Stepwise mutation of an antibody Fv against a MerR family transcriptional regulator

Target, a MerR family regulator from Pseudomonadota: MQIGEIASATGISRDTLRFYEKRGLLSARRGANGYRDYAPEAVGWLRYIRTAQQLGFSLKEIEADLPLLAAPEASAEQLRAALQAKMAEIDQRIAGLTALRGELARRLGEPMAECPLR

Starting Fv: VH: EVQLVQSGAEVKKPGESLKISCKGSGYNVNKYYLGWVRQMPGKGLEWMGDIYPGYSYTTYSEKFKVQVTISADKSISTAYLQWSSLKASDTAMYYCARLHSPVVLGFDGYFDYWGQGTLVTVSS VL: DIVMTQTPLSLSVTPGQPASISCRSSQSLVDDDGDTYLHWYLQKPGQSPQLLIYKVSNRYSGVPDRFSGSGSGTDFTLKISRVEAEDVGVYYCSQGFQLPYTFGQGTKVEIK

Structure prediction before any mutation:
Amino acid sequence: MQIGEIASATGISRDTLRFYEKRGLLSARRGANGYRDYAPEAVGWLRYIRTAQQLGFSLKEIEADLPLLAAPEASAEQLRAALQAKMAEIDQRIAGLTALRGELARRLGEPMAECPLR
Amino acid sequence: EVQLVQSGAEVKKPGESLKISCKGSGYNVNKYYLGWVRQMPGKGLEWMGDIYPGYSYTTYSEKFKVQVTISADKSISTAYLQWSSLKASDTAMYYCARLHSPVVLGFDGYFDYWGQGTLVTVSS
Amino acid sequence: DIVMTQTPLSLSVTPGQPASISCRSSQSLVDDDGDTYLHWYLQKPGQSPQLLIYKVSNRYSGVPDRFSGSGSGTDFTLKISRVEAEDVGVYYCSQGFQLPYTFGQGTKVEIK
Repeated sequence: MQIGEIASATGISRDTLRFYEKRGLLSARRGANGYRDYAPEAVGWLRYIRTAQQLGFSLKEIEADLPLLAAPEASAEQLRAALQAKMAEIDQRIAGLTALRGELARRLGEPMAECPLR
Repeated sequence: EVQLVQSGAEVKKPGESLKISCKGSGYNVNKYYLGWVRQMPGKGLEWMGDIYPGYSYTTYSEKFKVQVTISADKSISTAYLQWSSLKASDTAMYYCARLHSPVVLGFDGYFDYWGQGTLVTVSS
Repeated sequence: DIVMTQTPLSLSVTPGQPASISCRSSQSLVDDDGDTYLHWYLQKPGQSPQLLIYKVSNRYSGVPDRFSGSGSGTDFTLKISRVEAEDVGVYYCSQGFQLPYTFGQGTKVEIK
């Protein structure tokens, strides 16, 4: 797929795609005449990156995931352990967001202090 | 372990069709490009094209684009190289080879595992 | 297409002596990040090619340290510090910079 097709499929701008390439989060082959050629699997990976960023993961955190999530063949046990560790990390963030939401709901339900007659 | 096992040697006549195979094991075949490389008798290596089997996404060298068809059956981790009408000039050793890293991690453009080769002889 | 040119095409070496193979590309193999996509393979008699060196100077797993690669831009060299009997075969340089991937003509290394 060319860069325009990827941008269309993901909603990610060409400039952001170029930035991801410079950061090592996305790769393409150089085709005839120097254009970039992306495998269709890149769409799923890019959607993961966008979602992780929206949930507050830094690009450094996402970069650290790359060898684990798209790794060359490791043993099935090693891959399972890596995925389980990442799921646990995600679960901790979910729990934190849930706790924050709960705190906000509690504060919203508290009585507003009435202004005494001055 | 990573292995690429190719179908056996073929002896054919000009004009016949042929489909040779390359079966991968020991890794996730559907996450790596698998290339085909020709070696004519006494000659060097030529990249013919490759396939990303997970999406049946093929790329051809312009030299070979109309001469062969590259395909895959991802359910059995097997890629194919196919001719509709063989010529005597197709006599060669054909290798399949795995591109080093999975698609998402990057492309250094080298092949780390190779099949044993399939000798195709086309003579009248 | 990027043309890869090897010299010499044939090399006859006394066991224990060094060997050197040159590879020249018709254009630079360096990307914007400074990585260089020049690789070396060995095809021993009757065998499939095997990777020796990737990205100019990195020995692949299991490759003896008597093999070393160097070079920059368009000029590259593979050196074998002391040739052994198991080093006989045809050596190919290759570029992975752009499609179509291309190989040099090969250098046949023999023992005298």

The site comprised a strand bearing Arg29 and Arg30, the stretch from Asp37 to Trp45, and the helix end and loop around Ala70 and Pro72. Antibody residues are marked heavy or light and numbered sequentially along each chain; unmarked residues are the target's. All structures and binding outcomes were computed predictions, not measurements.

The first step modeled heavy glycine 106 to lysine in CDR-H3 with light aspartate 31 to glutamate in CDR-L1, and the pair appeared to enhance binding. The glycine had only grazed Ser27, whereas the lysine hydrogen-bonded to the Gly24 backbone. The aspartate had made no stable contact, but glutamate, longer by a methylene, lay against Arg30 and formed a salt bridge with it. Both mutations were carried forward.

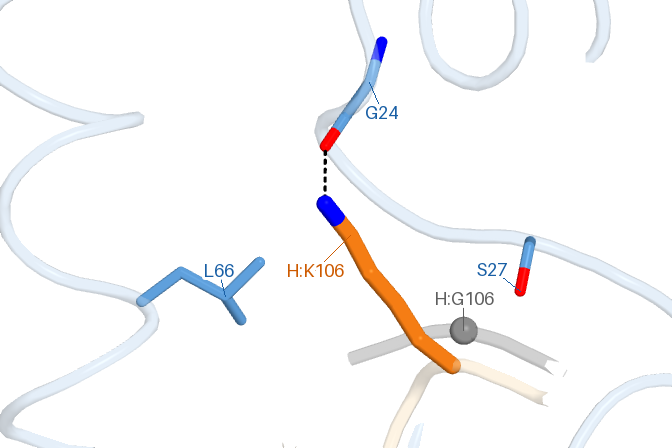
Heavy glycine 106 (gray) to lysine (orange), with target Gly24, Ser27 and Leu66 (blue). Only one of the repeated predictions is pictured each time, with dashes for its possible hydrogen bonds; the text follows the consensus of the predictions, so the two can differ.

The mutant combining heavy proline 102 to valine and heavy valine 104 to isoleucine was predicted to bind more avidly than the running best. Heavy Val102 rested on Ala70 and Pro72, where proline had made little contact. Heavy residue 104 left Glu41, Ala70 and Pro72 for Trp45 and a backbone hydrogen bond with Ser27, suggesting that CDR-H3 had resettled. Both mutations were kept.

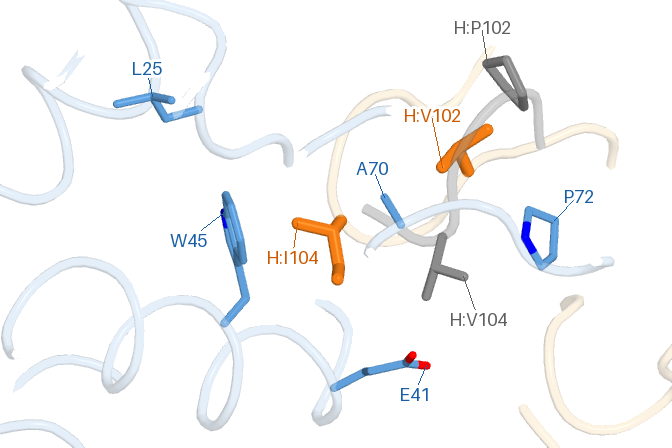
Heavy proline 102 to valine and valine 104 to isoleucine, overlaid on the new pose near Trp45, Ala70 and Pro72.

With heavy phenylalanine 107 to proline and light phenylalanine 97 to proline in place, predicted engagement was far worse than for the running best. The heavy phenylalanine had covered Ser27, Ala28 and Arg29, of which proline retained only Arg29. In CDR-L3, light Pro97 traded packing against Arg30 for a backbone bond to it and contact with Arg29. Loss of aromatic surface along the strand probably contributed.

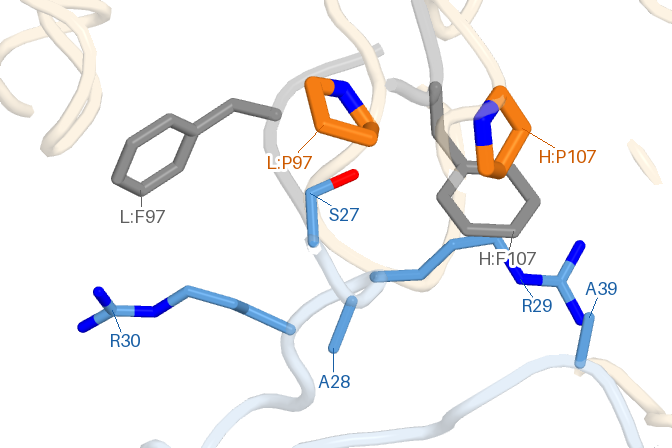
Heavy phenylalanine 107 and light phenylalanine 97, each to proline, beside Ser27 through Arg30.

Modeled next were heavy asparagine 28 to tyrosine and heavy lysine 31 to tryptophan, which appeared to impair binding greatly. In CDR-H1, heavy Asn28 had hydrogen-bonded with Pro72 and Glu73, and heavy Lys31 had formed a salt bridge with Glu41. The aromatic replacements instead met Ala76, Leu79 and Leu83, apparently a poor exchange for those polar bonds.

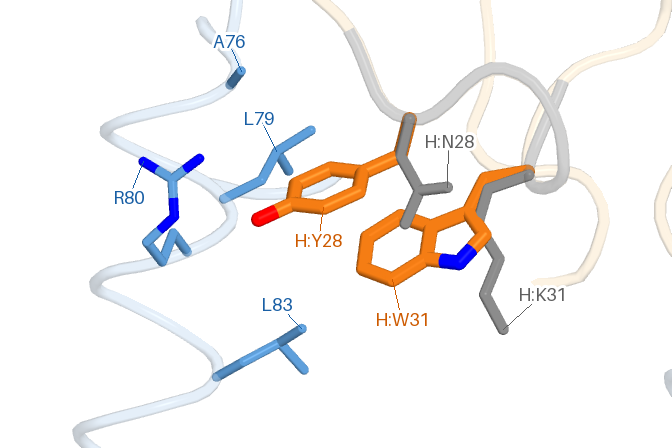
Heavy asparagine 28 to tyrosine and lysine 31 to tryptophan, overlaid on the new pose near Ala76, Leu79 and Leu83.

The mutant with heavy tyrosine 32 to proline and heavy tyrosine 57 to leucine was expected to bind far less avidly than the running best. Heavy Pro32 still touched Pro72 but lost Glu73. In CDR-H2, heavy Leu57 merely brushed Pro40, forfeiting hydrogen bonds to Asp37 and the Met1 backbone. Neither side chain could supply tyrosine's hydroxyl.

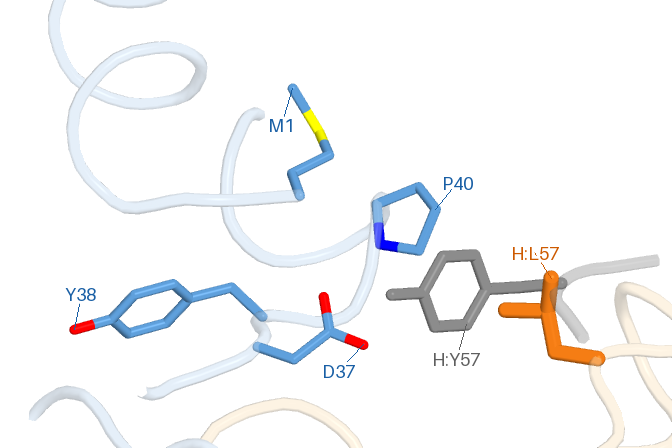
Heavy tyrosine 57 to leucine, with Met1, Asp37 and Pro40.

With heavy tyrosine 57 to histidine and light leucine 99 to tryptophan in place, the modeled target was engaged less well than by the running best. Histidine preserved the Asp37 hydrogen bond but lost Met1 and Pro40. Tryptophan extended the leucine's packing from Arg29 to Arg30, Gly31, Tyr35 and Asp37. That added surface may have failed to offset the loss, or may itself have crowded the strand.

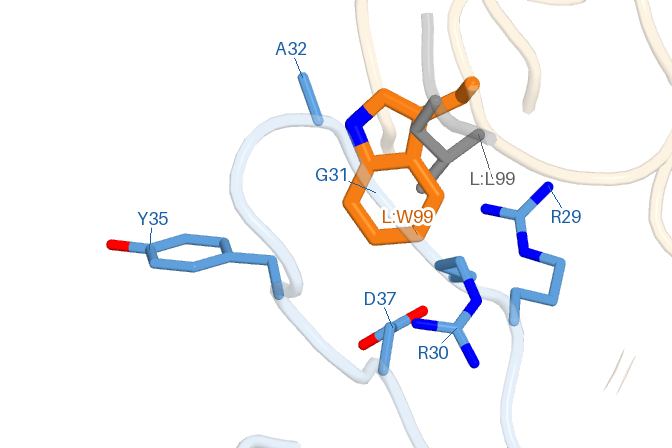
Light leucine 99 to tryptophan, with Arg29, Arg30, Tyr35 and Asp37.

The next model carried heavy lysine 106 to serine and heavy phenylalanine 107 to leucine, and predicted binding weakened. Serine skimmed Ser27, as the lysine by then did in the running best. Leucine held Ala28 and Arg29 but no longer packed against Ser27, consistent with a broad ring suiting this strand better.

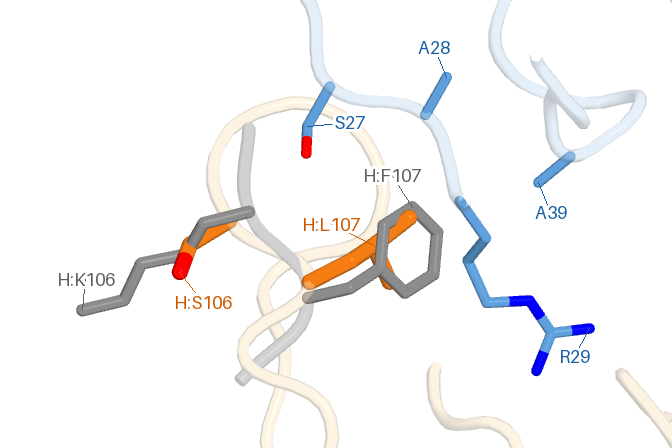
Heavy lysine 106 to serine and phenylalanine 107 to leucine, with Ser27, Ala28 and Arg29.

The mutant bearing heavy valine 102 to lysine and heavy lysine 106 to histidine was predicted to bind less avidly than the running best. Histidine settled against Ser27, but heavy Lys102 gave up the valine's close fit with Ala70 and Pro72. That nonpolar patch may be ill suited to a charged side chain.

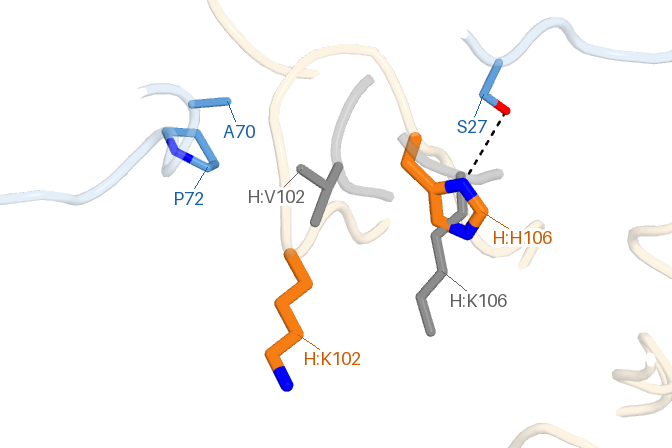
Heavy valine 102 to lysine and lysine 106 to histidine, with Ser27, Ala70 and Pro72.

With heavy leucine 105 to valine and light leucine 99 to phenylalanine in place, computed engagement was better than for the running best. Heavy residue 105 moved from Leu66 and Ala70 to sit among Leu26, Glu41, Ala42 and Trp45, its backbone still bonded to Ser27. Light Phe99 spread from Arg29 across Arg30, Gly31 and Asp37. Either change in packing could explain the gain, and both mutations were retained.

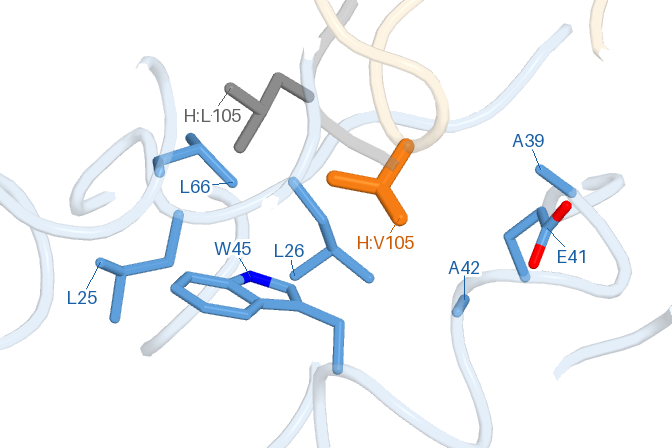
Heavy leucine 105 to valine, overlaid on the new pose near Leu26, Ala42, Trp45 and Leu66.

Heavy lysine 31 to phenylalanine and light phenylalanine 99 to isoleucine were then modeled, and appeared to impair binding severely. Heavy Phe31 could not form the Glu41 salt bridge and scarcely reached Pro72. Light Ile99 made backbone bonds with Arg30 and Ala32 but lacked the ring's packing.

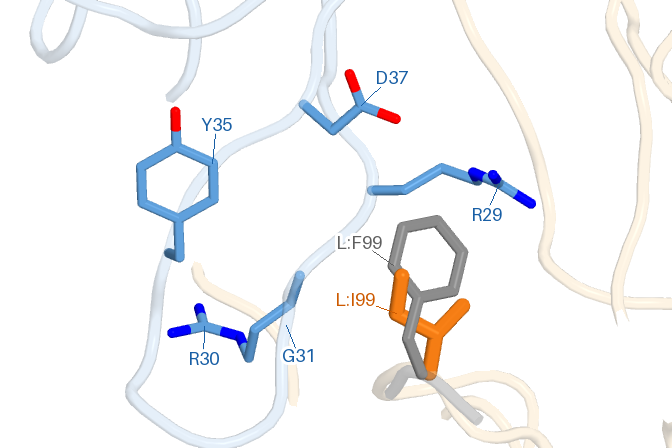
Light phenylalanine 99 to isoleucine, with Arg29, Arg30, Gly31 and Asp37.

The mutant with heavy tyrosine 52 to leucine and light glutamate 31 to aspartate was expected to bind far less avidly than the running best. Leucine lost the tyrosine's seat on Pro40 and Glu41, along with its hydrogen bond to Glu41. The restored aspartate again missed Arg30, suggesting that this salt bridge required reach as well as charge.

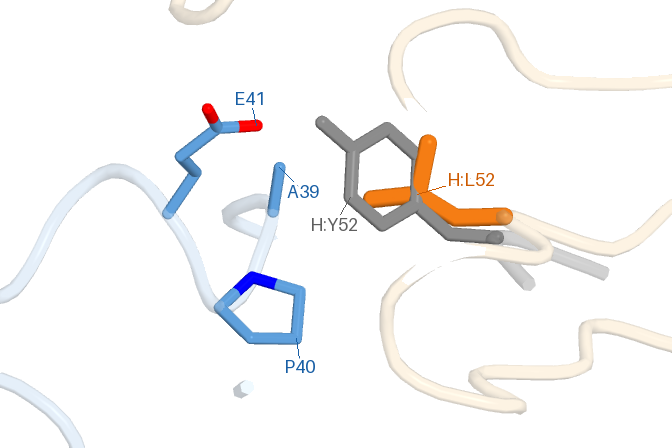
Heavy tyrosine 52 to leucine, with Ala39, Pro40 and Glu41.

With heavy tyrosine 33 to valine and heavy aspartate 50 to tryptophan in place, predicted engagement fell far below that of the running best. The tyrosine had lain against Arg29 while the aspartate paired with its charge. The mutant could not be placed reliably, so its contacts were unknown, although disruption around Arg29 was a plausible cause.

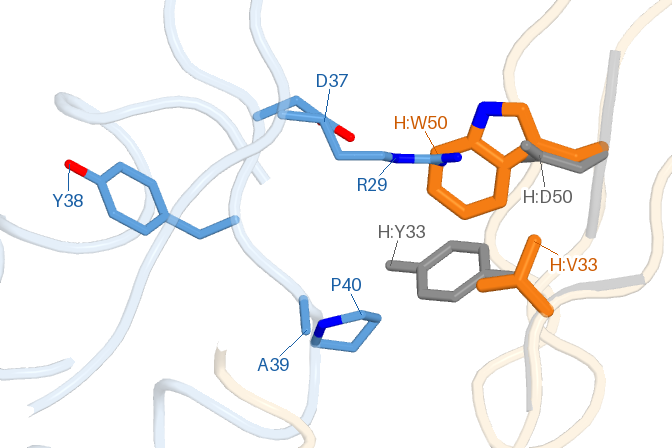
Heavy tyrosine 33 to valine and aspartate 50 to tryptophan, overlaid on the earlier pose near Arg29 and Asp37.

The following step modeled heavy isoleucine 104 to proline and heavy valine 105 to leucine, which appeared to weaken binding. Proline, lacking an amide hydrogen, lost the backbone bond with Ala70, as well as packing against Glu41 and Pro72. Leucine kept Glu41, Ala42 and Trp45 but lost Leu26.

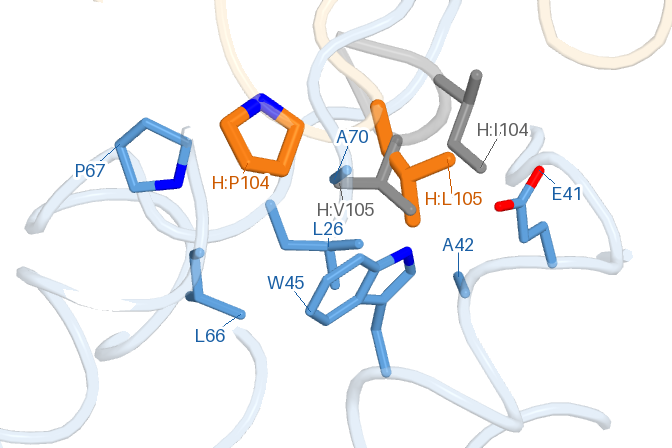
Heavy isoleucine 104 to proline and valine 105 to leucine, with Leu26, Glu41, Trp45 and Ala70.

The mutant carrying heavy valine 102 to tryptophan and light phenylalanine 97 to glutamate was predicted to bind less avidly than the running best. Heavy Val102 now made only glancing contact near Pro72, and tryptophan did no more. Light Glu97 hardly met Arg30 despite its complementary charge, suggesting that an aromatic face served better there.

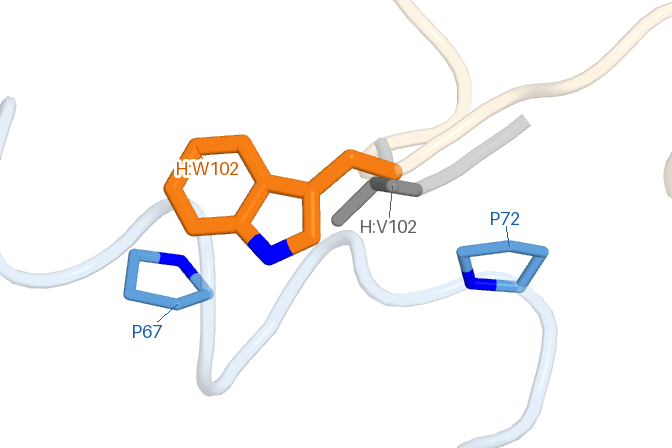
Heavy valine 102 to tryptophan, with Pro67 and Pro72.

The best design overall arose at the ninth step and was predicted to bind far better than the starting Fv, with a confidently modeled interface. It carried heavy Val102, Ile104, Val105 and Lys106, and light Glu31 and Phe99.

Final Fv: VH: EVQLVQSGAEVKKPGESLKISCKGSGYNVNKYYLGWVRQMPGKGLEWMGDIYPGYSYTTYSEKFKVQVTISADKSISTAYLQWSSLKASDTAMYYCARLHSVVIVKFDGYFDYWGQGTLVTVSS VL: DIVMTQTPLSLSVTPGQPASISCRSSQSLVEDDGDTYLHWYLQKPGQSPQLLIYKVSNRYSGVPDRFSGSGSGTDFTLKISRVEAEDVGVYYCSQGFQFPYTFGQGTKVEIK

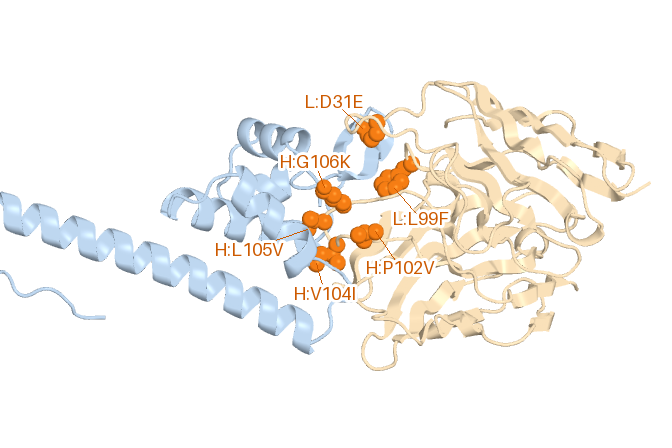
The final complex, with the target pale blue, the Fv pale orange and the mutated side chains as orange spheres.

Because mutations came in pairs, preferences at single positions remained inferences. Along the target strand, the predictions favored phenylalanines at heavy 107, light 97 and light 99, heavy Tyr33 and heavy Asp50 around Arg29, and glutamate at light 31 to reach Arg30. They favored lysine at heavy 31 opposite Glu41, and hydrogen-bonding tyrosines at heavy 32, 52 and 57 for Glu73, Glu41 and Asp37, respectively. CDR-H3 fared best with beta-branched nonpolar residues at heavy 102, 104 and 105, lysine at heavy 106, and a backbone free to bond with Ser27 and Ala70. The predictions disfavored introducing proline into contact loops, replacing salt-bridging residues with bulky aromatics, and exchanging interface rings for aliphatic side chains.